# A helical minibinder against the sporulation protein YabP

A phenylalanine on one of the strands of YabP, a sporulation protein from Bacillota, offers a binder an aromatic ring amid acidic side chains and accessible backbone. The design examined here is a 93-residue minibinder that meets this site with its first and fourth helices. All structures and outcomes are model predictions, untested by experiment.

Target sequence, possibly a single domain of the protein: MEQKKTTGHSLTLCDREKLTLTGVTDVDAFNEEEITVITDFGELTVKGELLHVEALDLECGSMQITGKVTALFYTQHREGGGLFGRLFHG

Starting binder sequence: SSKLRKFKRTLKNIEKIIKKLERYARKSKRAQRIIKRVLDLIEELLELDEIDEELKEKLIRNMEEMAEAFKEVGERNAVSILETQIEKLKAMQ

The predicted pose of the binder on its target:
């Protein structure tokens, strides 16, 4: 059985040039300078130069990015406003 | 059937991607029109109780036209993302 369910999220960066991601549930932005990836563990921002999406499969949750990667960071998942969104808006 | 359910799950994922691509079509009225047709075809397929192969092939052709439209305006990431989805649909025969 092909594993479709994402039980986690991983990030592998080789030579600051090839980025392989698992556990991708959505994407938001994909410019040559910035790509934003949604995971169950947060929103990943990839900063760089000449960033290119080589592959994207949301069913498997896989993504491959090439280019010069200069920064990687996570921010809080924003859907529904997180904890405060649930408390205020129901 | 499990084939129908997997097909619809794939279509829903593709629909999410196509909607994200709309922002990259602002410089091309051709791309904007094709995106609308692609989204309409996806919704039509999602409403059926079987996989309509003729409608699926029409979706693939329109997605290929969409990729060509993005290529004309230099949106390289939109092109490669679409091509990945097209290949996934073609493999689901």
């Amino acid at each position: 059985m092909e594993q479709k369910k994402t039980t986690g999220h991983s990030l592998t960066l080789c030579d600051r040039e090839k980025l392989t991601l698992t556990g991708v549930t959505d994407v938001d932005a994909f410019n040559e300078e910035e790509i934003t990836v949604i995971t169950d563990f947060g929103e990943l921002t990839v900063k760089g130069e000449l960033l290119h999406v080589e592959a994207l499969d949301l069913e498997c949750g896989s993504m491959q990015i090439t280019g010069k990667v200069t920064a990687l960071f996570y921010t809080q998942h924003r859907e529904g406003g997180g904890l405060f969104g649930r408390l205020f808006h129901g | 059937s499990s084939k129908l359910r997997k097909f619809k799950r794939t279509l829903k994922n593709i629909e999410k991607i196509i909607k994200k691509l709309e922002r990259y079509a602002r410089k091309s009225k051709r791309a904007q029109r094709i995106i609308k047709r692609v989204l309409d075809l996806i919704e039509e397929l999602l409403e059926l109780d079987e996989i309509d192969e003729e409608l699926k092939e029409k979706l693939i052709r329109n997605m290929e036209e969409m990729a060509e439209a993005f290529k004309e305006v230099g949106e390289r990431n939109a092109v490669s993302i679409l091509e990945t989805q097209i290949e996934k649909l073609k493999a689901m025969q």

The phenylalanine is the target's F30. Binder helix 1 runs past it and the target's D26, D28, L58 and E59, while helix 4 follows the target from L51 to E59. Each variant carries one substitution and is compared with the reference, the best design up to that point.

## F30 and the acidic strand

I to Y at position 81, in helix 4, is predicted to be harmful. The isoleucine rests against the target's F30 and V53, whereas the tyrosine variant cannot be placed reliably on the target. A large ring with a polar tip probably fits poorly between these hydrophobic side chains.

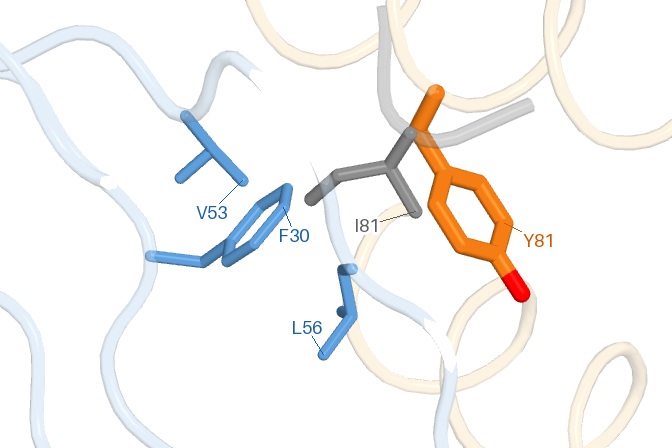
I to Y at position 81 near target F30, V53 and L56, with the old side chain gray, the new one orange and target residues blue. Only one of the repeated predictions is pictured each time, with dashes for its possible hydrogen bonds; the description keeps to bonds found in a majority of the models.

K to R at position 20, in helix 1, is predicted to be harmless, with no real gain. The lysine only grazes the target, while arginine forms salt bridges with the target's D26 and D28 and a hydrogen bond to the V27 backbone. These added contacts bring no advantage, and the reference keeps lysine.

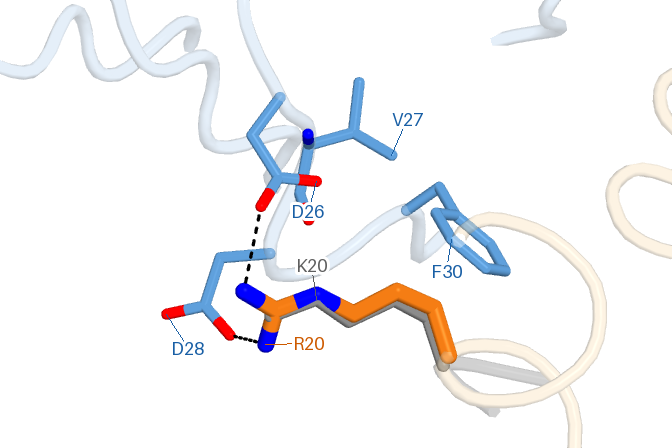
K to R at position 20, with target D26, V27, D28 and F30.

A turn further along, R to Y at position 23 is predicted to be very harmful. Arginine pairs with the charge of the target's D28 and hydrogen bonds to its backbone. Tyrosine yields no dependable binding geometry, which suggests that this charged contact helps to anchor helix 1.

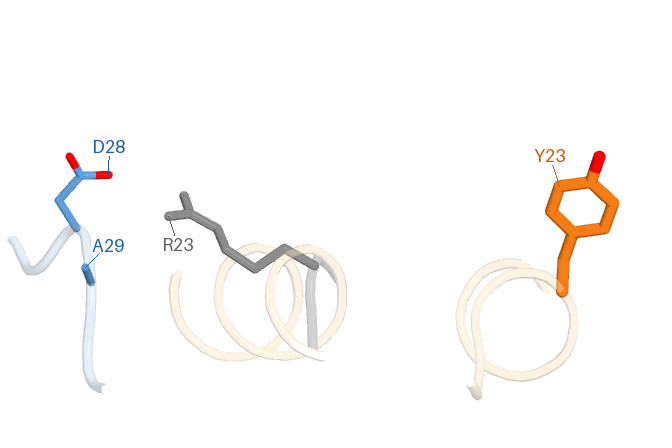
R to Y at position 23, overlaid on the earlier design's pose, with target D28 and A29.

## The surface between F30 and V53

N to Q at position 77, in helix 4, is predicted to be harmful. Asparagine hydrogen bonds to the target backbone at F30, L51 and V53, and also to H52. Glutamine still lies against H52 but keeps only the bond to L51. Its extra methylene probably carries the amide out of register.

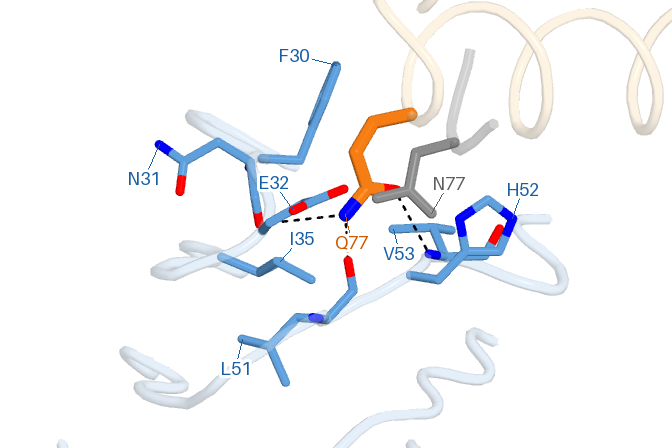
N to Q at position 77, with target F30, L51, H52 and V53.

At the same position 77, N to L is predicted to be harmless, leaving the design about level. Leucine gives up the hydrogen bonds and nestles against the target's F30, N31, I35, H52 and V53, while the binder's S80 and T84 gain contact with target H52 and V53, respectively. Because leucine is close to asparagine in shape, packing may be able to replace polar bonding. The reference retains asparagine.

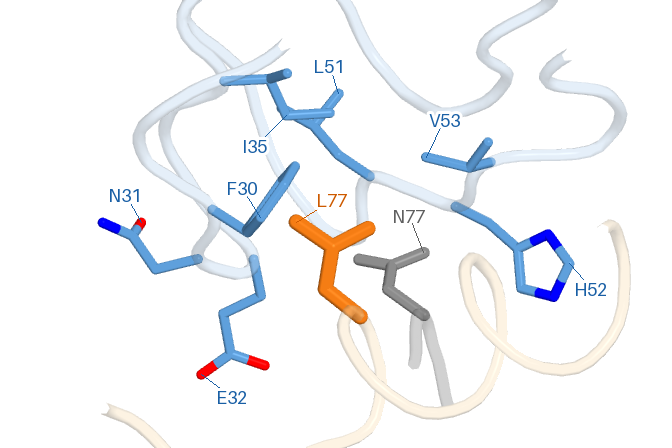
N to L at position 77, with target F30, N31, I35, H52 and V53.

In helix 1, L to Y at position 21 is predicted to be strongly harmful. Leucine sits against the target's F30, and with tyrosine the model finds no convincing arrangement of the complex. The space beside F30 may be too tight for another ring.

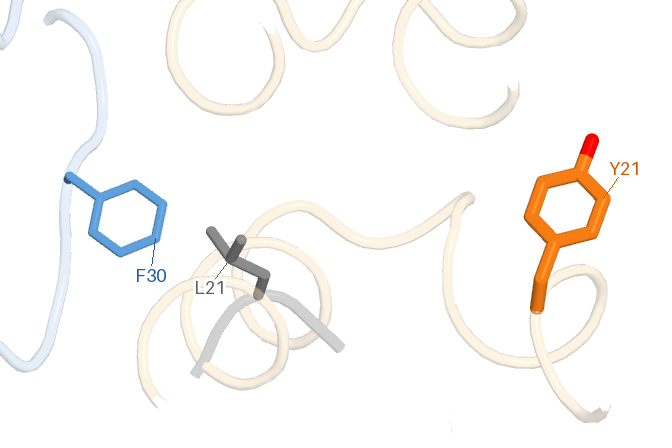
L to Y at position 21, overlaid on the earlier design's pose, with target F30.

L to N at position 21 is also predicted to be very harmful, and again leaves the binder's placement uncertain. Asparagine is no bulkier than leucine, so the likelier problem is a polar amide where the target's F30 favors a hydrophobic partner.

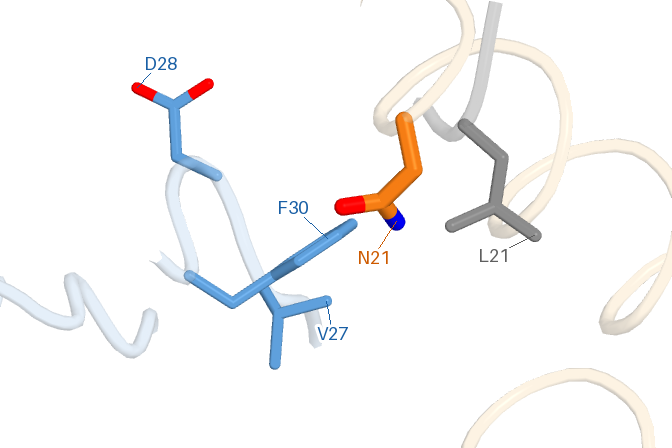
L to N at position 21, overlaid on the earlier design's pose, with target V27, D28 and F30.

The prediction for S to Q at position 80, in helix 4, is that it is harmful. Serine hydrogen bonds to the backbone of the target's V53, while the glutamine variant has no trustworthy docking. The helix may pass too close to the strand for a long side chain.

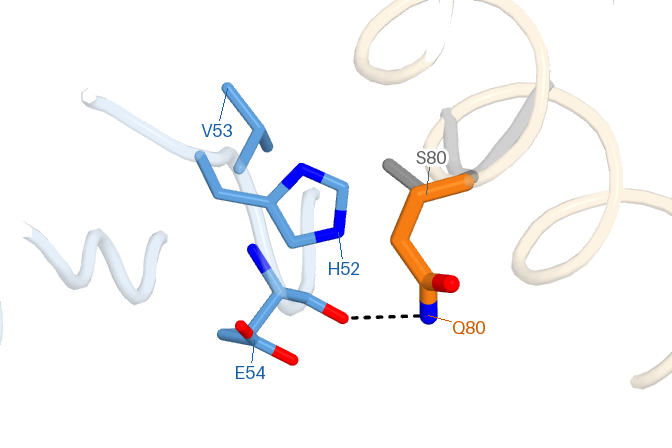
S to Q at position 80, with target H52, V53 and E54.

## The E59 loop and the strands

K to I at position 88, late in helix 4, is predicted to be very helpful. Lysine forms salt bridges with the target's D57 and E59, whereas isoleucine simply leans on D57. The binder's T10 also loses its hydrogen bond to E59. The contacts do not readily explain so large a gain, though a compact hydrophobic group may sit better here than a flexible, charged one. This variant becomes the reference.

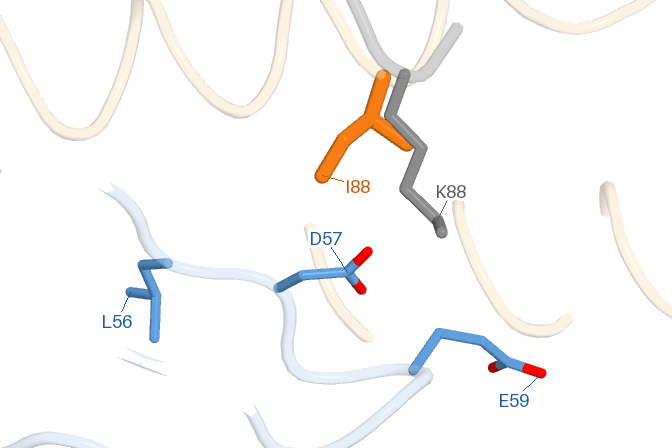
K to I at position 88, with target L56, D57 and E59.

N to Y at position 77 is predicted to be severely harmful. Tyrosine touches the target's F30, N31 and I35 but loses asparagine's backbone hydrogen bonds, and the binder shifts. The binder's R23 and S80 lose their backbone bonds to target D28 and V53, and its T84 leaves target L56. With the glutamine and leucine variants, this points to a site that prefers compact side chains.

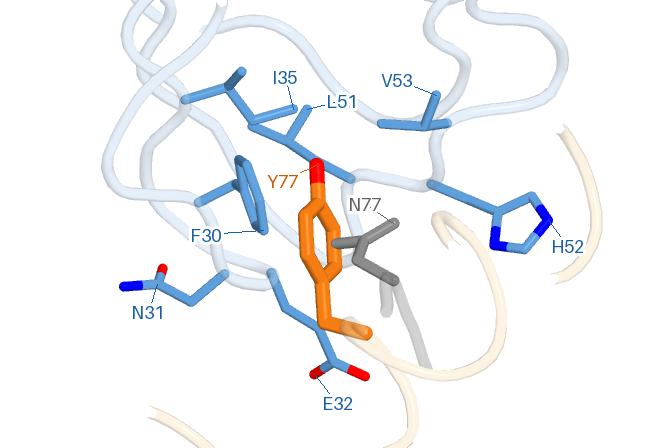
N to Y at position 77, with target F30, N31, I35, L51 and V53.

For K to M at position 20, the predicted effect is very harmful. In the current reference, this lysine forms salt bridges with the target's D26 and D28, which methionine exchanges for contact with F30. The binder's K16 picks up a salt bridge to D26, but its N77 loses the bond to the F30 backbone. Since arginine was tolerated earlier, positive charge appears to matter here.

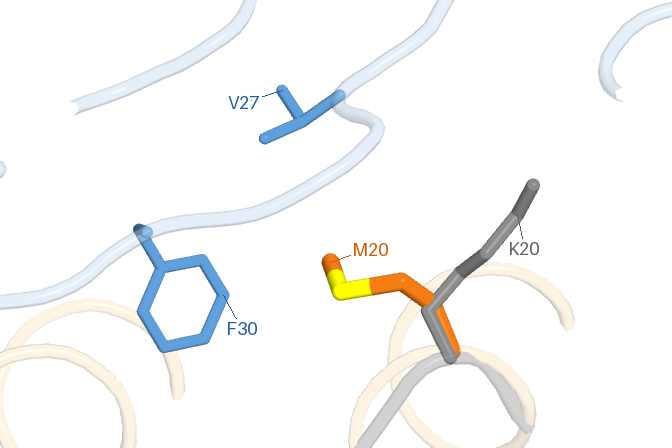
K to M at position 20, with the old binder overlaid on the new pose and target V27 and F30 shown.

Early in helix 1, R to Y at position 9 is predicted to be highly harmful. Tyrosine stays against the target's E59 but cannot reproduce arginine's salt bridge. The binder's T10 regains its hydrogen bond to E59, while its N77 loses the bond to the target's F30 backbone. A neutral hydrogen bond seems a poor replacement for this charge pair.

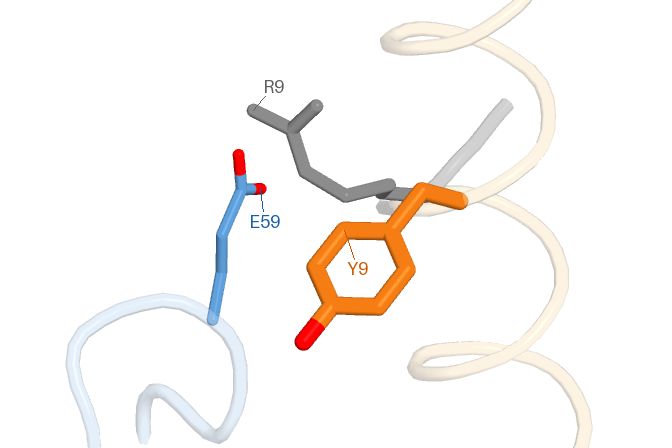
R to Y at position 9, with target E59.

I to F at position 17, in helix 1, is predicted to be harmful. Isoleucine contacts the target's L56 and L58, whereas phenylalanine meets F30 instead. The ring thus leaves the leucines for a residue that the binder already covers, apparently a poor exchange.

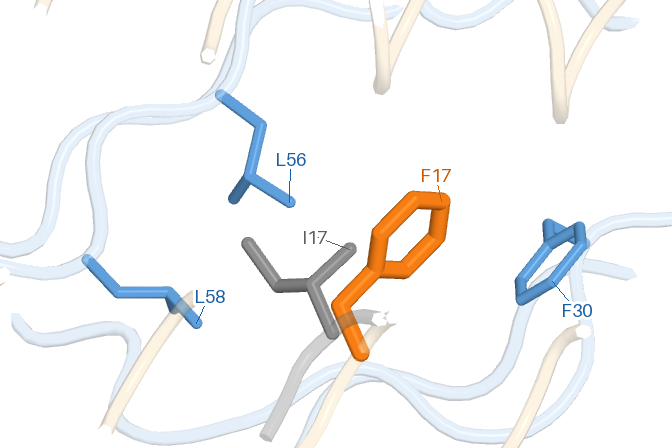
I to F at position 17, with target F30, L56 and L58.

## Side chains facing D57 and F30

I to L at position 88 is predicted to be harmless, making little difference. Both isomers lie against the target's D57, so the exact branching seems unimportant. Isoleucine stays in the reference.

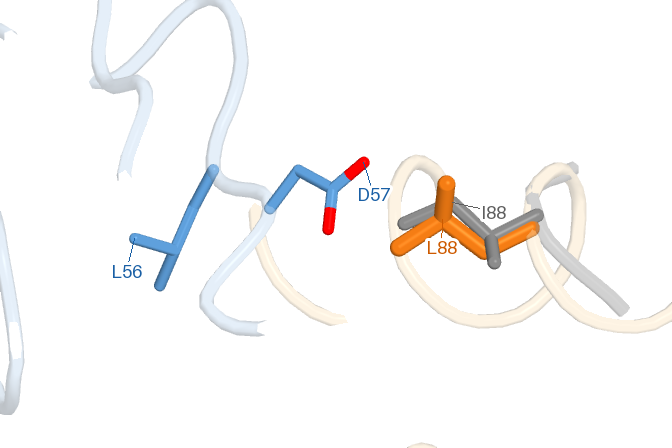
I to L at position 88, with target L56 and D57.

L to M at position 21 is predicted to be helpful. Methionine preserves the contact with the target's F30, and the binder's K20 now reaches that residue too. Unlike tyrosine and asparagine, methionine is both nonpolar and pliable, which may let it settle more closely around the ring. The substitution is carried into the reference.

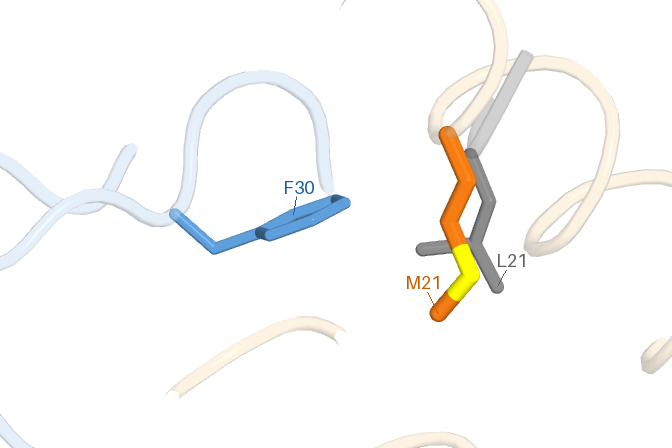
L to M at position 21, with target F30.

I to S at position 88 is predicted to be harmful. Serine makes no lasting contact where isoleucine meets the target's D57, and the binder's T84 loses its hold on target A55 and L56. The benefit of replacing lysine therefore seems to depend on nonpolar bulk, beyond simply removing a charge.

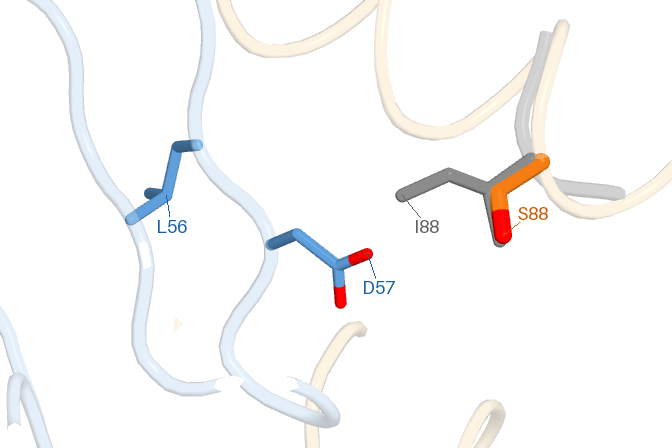
I to S at position 88, with target L56 and D57.

## What the site asks of a binder

The best design combines K to I at position 88 with L to M at position 21. It is predicted to be far better than the start, and its interface is modelled with confidence.

Final binder sequence: SSKLRKFKRTLKNIEKIIKKMERYARKSKRAQRIIKRVLDLIEELLELDEIDEELKEKLIRNMEEMAEAFKEVGERNAVSILETQIEILKAMQ

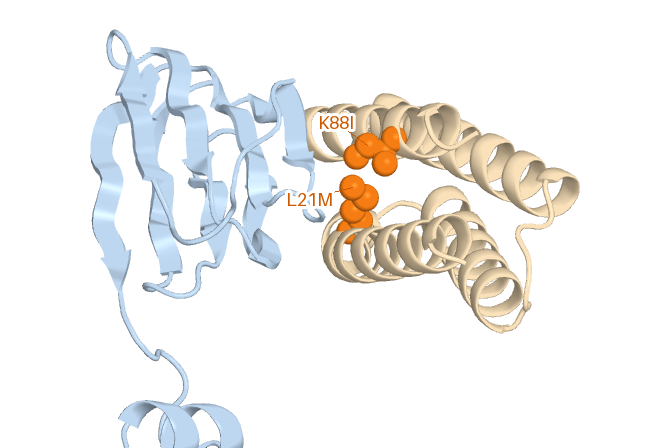
The final complex, with the target pale blue, the binder pale orange and side chains that differ from the start as orange spheres.

The predictions favor an aliphatic center: binder I17 against target L56 and L58, M21 against F30, and I81 against F30 and V53. Binder Y24 and Q85 add hydrogen bonds to the target backbone, though neither was varied. Along helix 4, the predictions favor compact side chains, with asparagine or leucine at 77 and serine at 80.

The preference for charge depends on position. Helix 1 fares best with arginine at 9 facing target E59, lysine or arginine at 20 facing D26 and D28, and arginine at 23 facing D28. Position 88 favors isoleucine or leucine even beside the acidic D57.

The predictions argue against aromatic rings at binder positions 17, 21, 77 and 81, glutamine at 77 or 80, asparagine at 21, lysine or serine at 88, and removing the positive charge at 9, 20 or 23.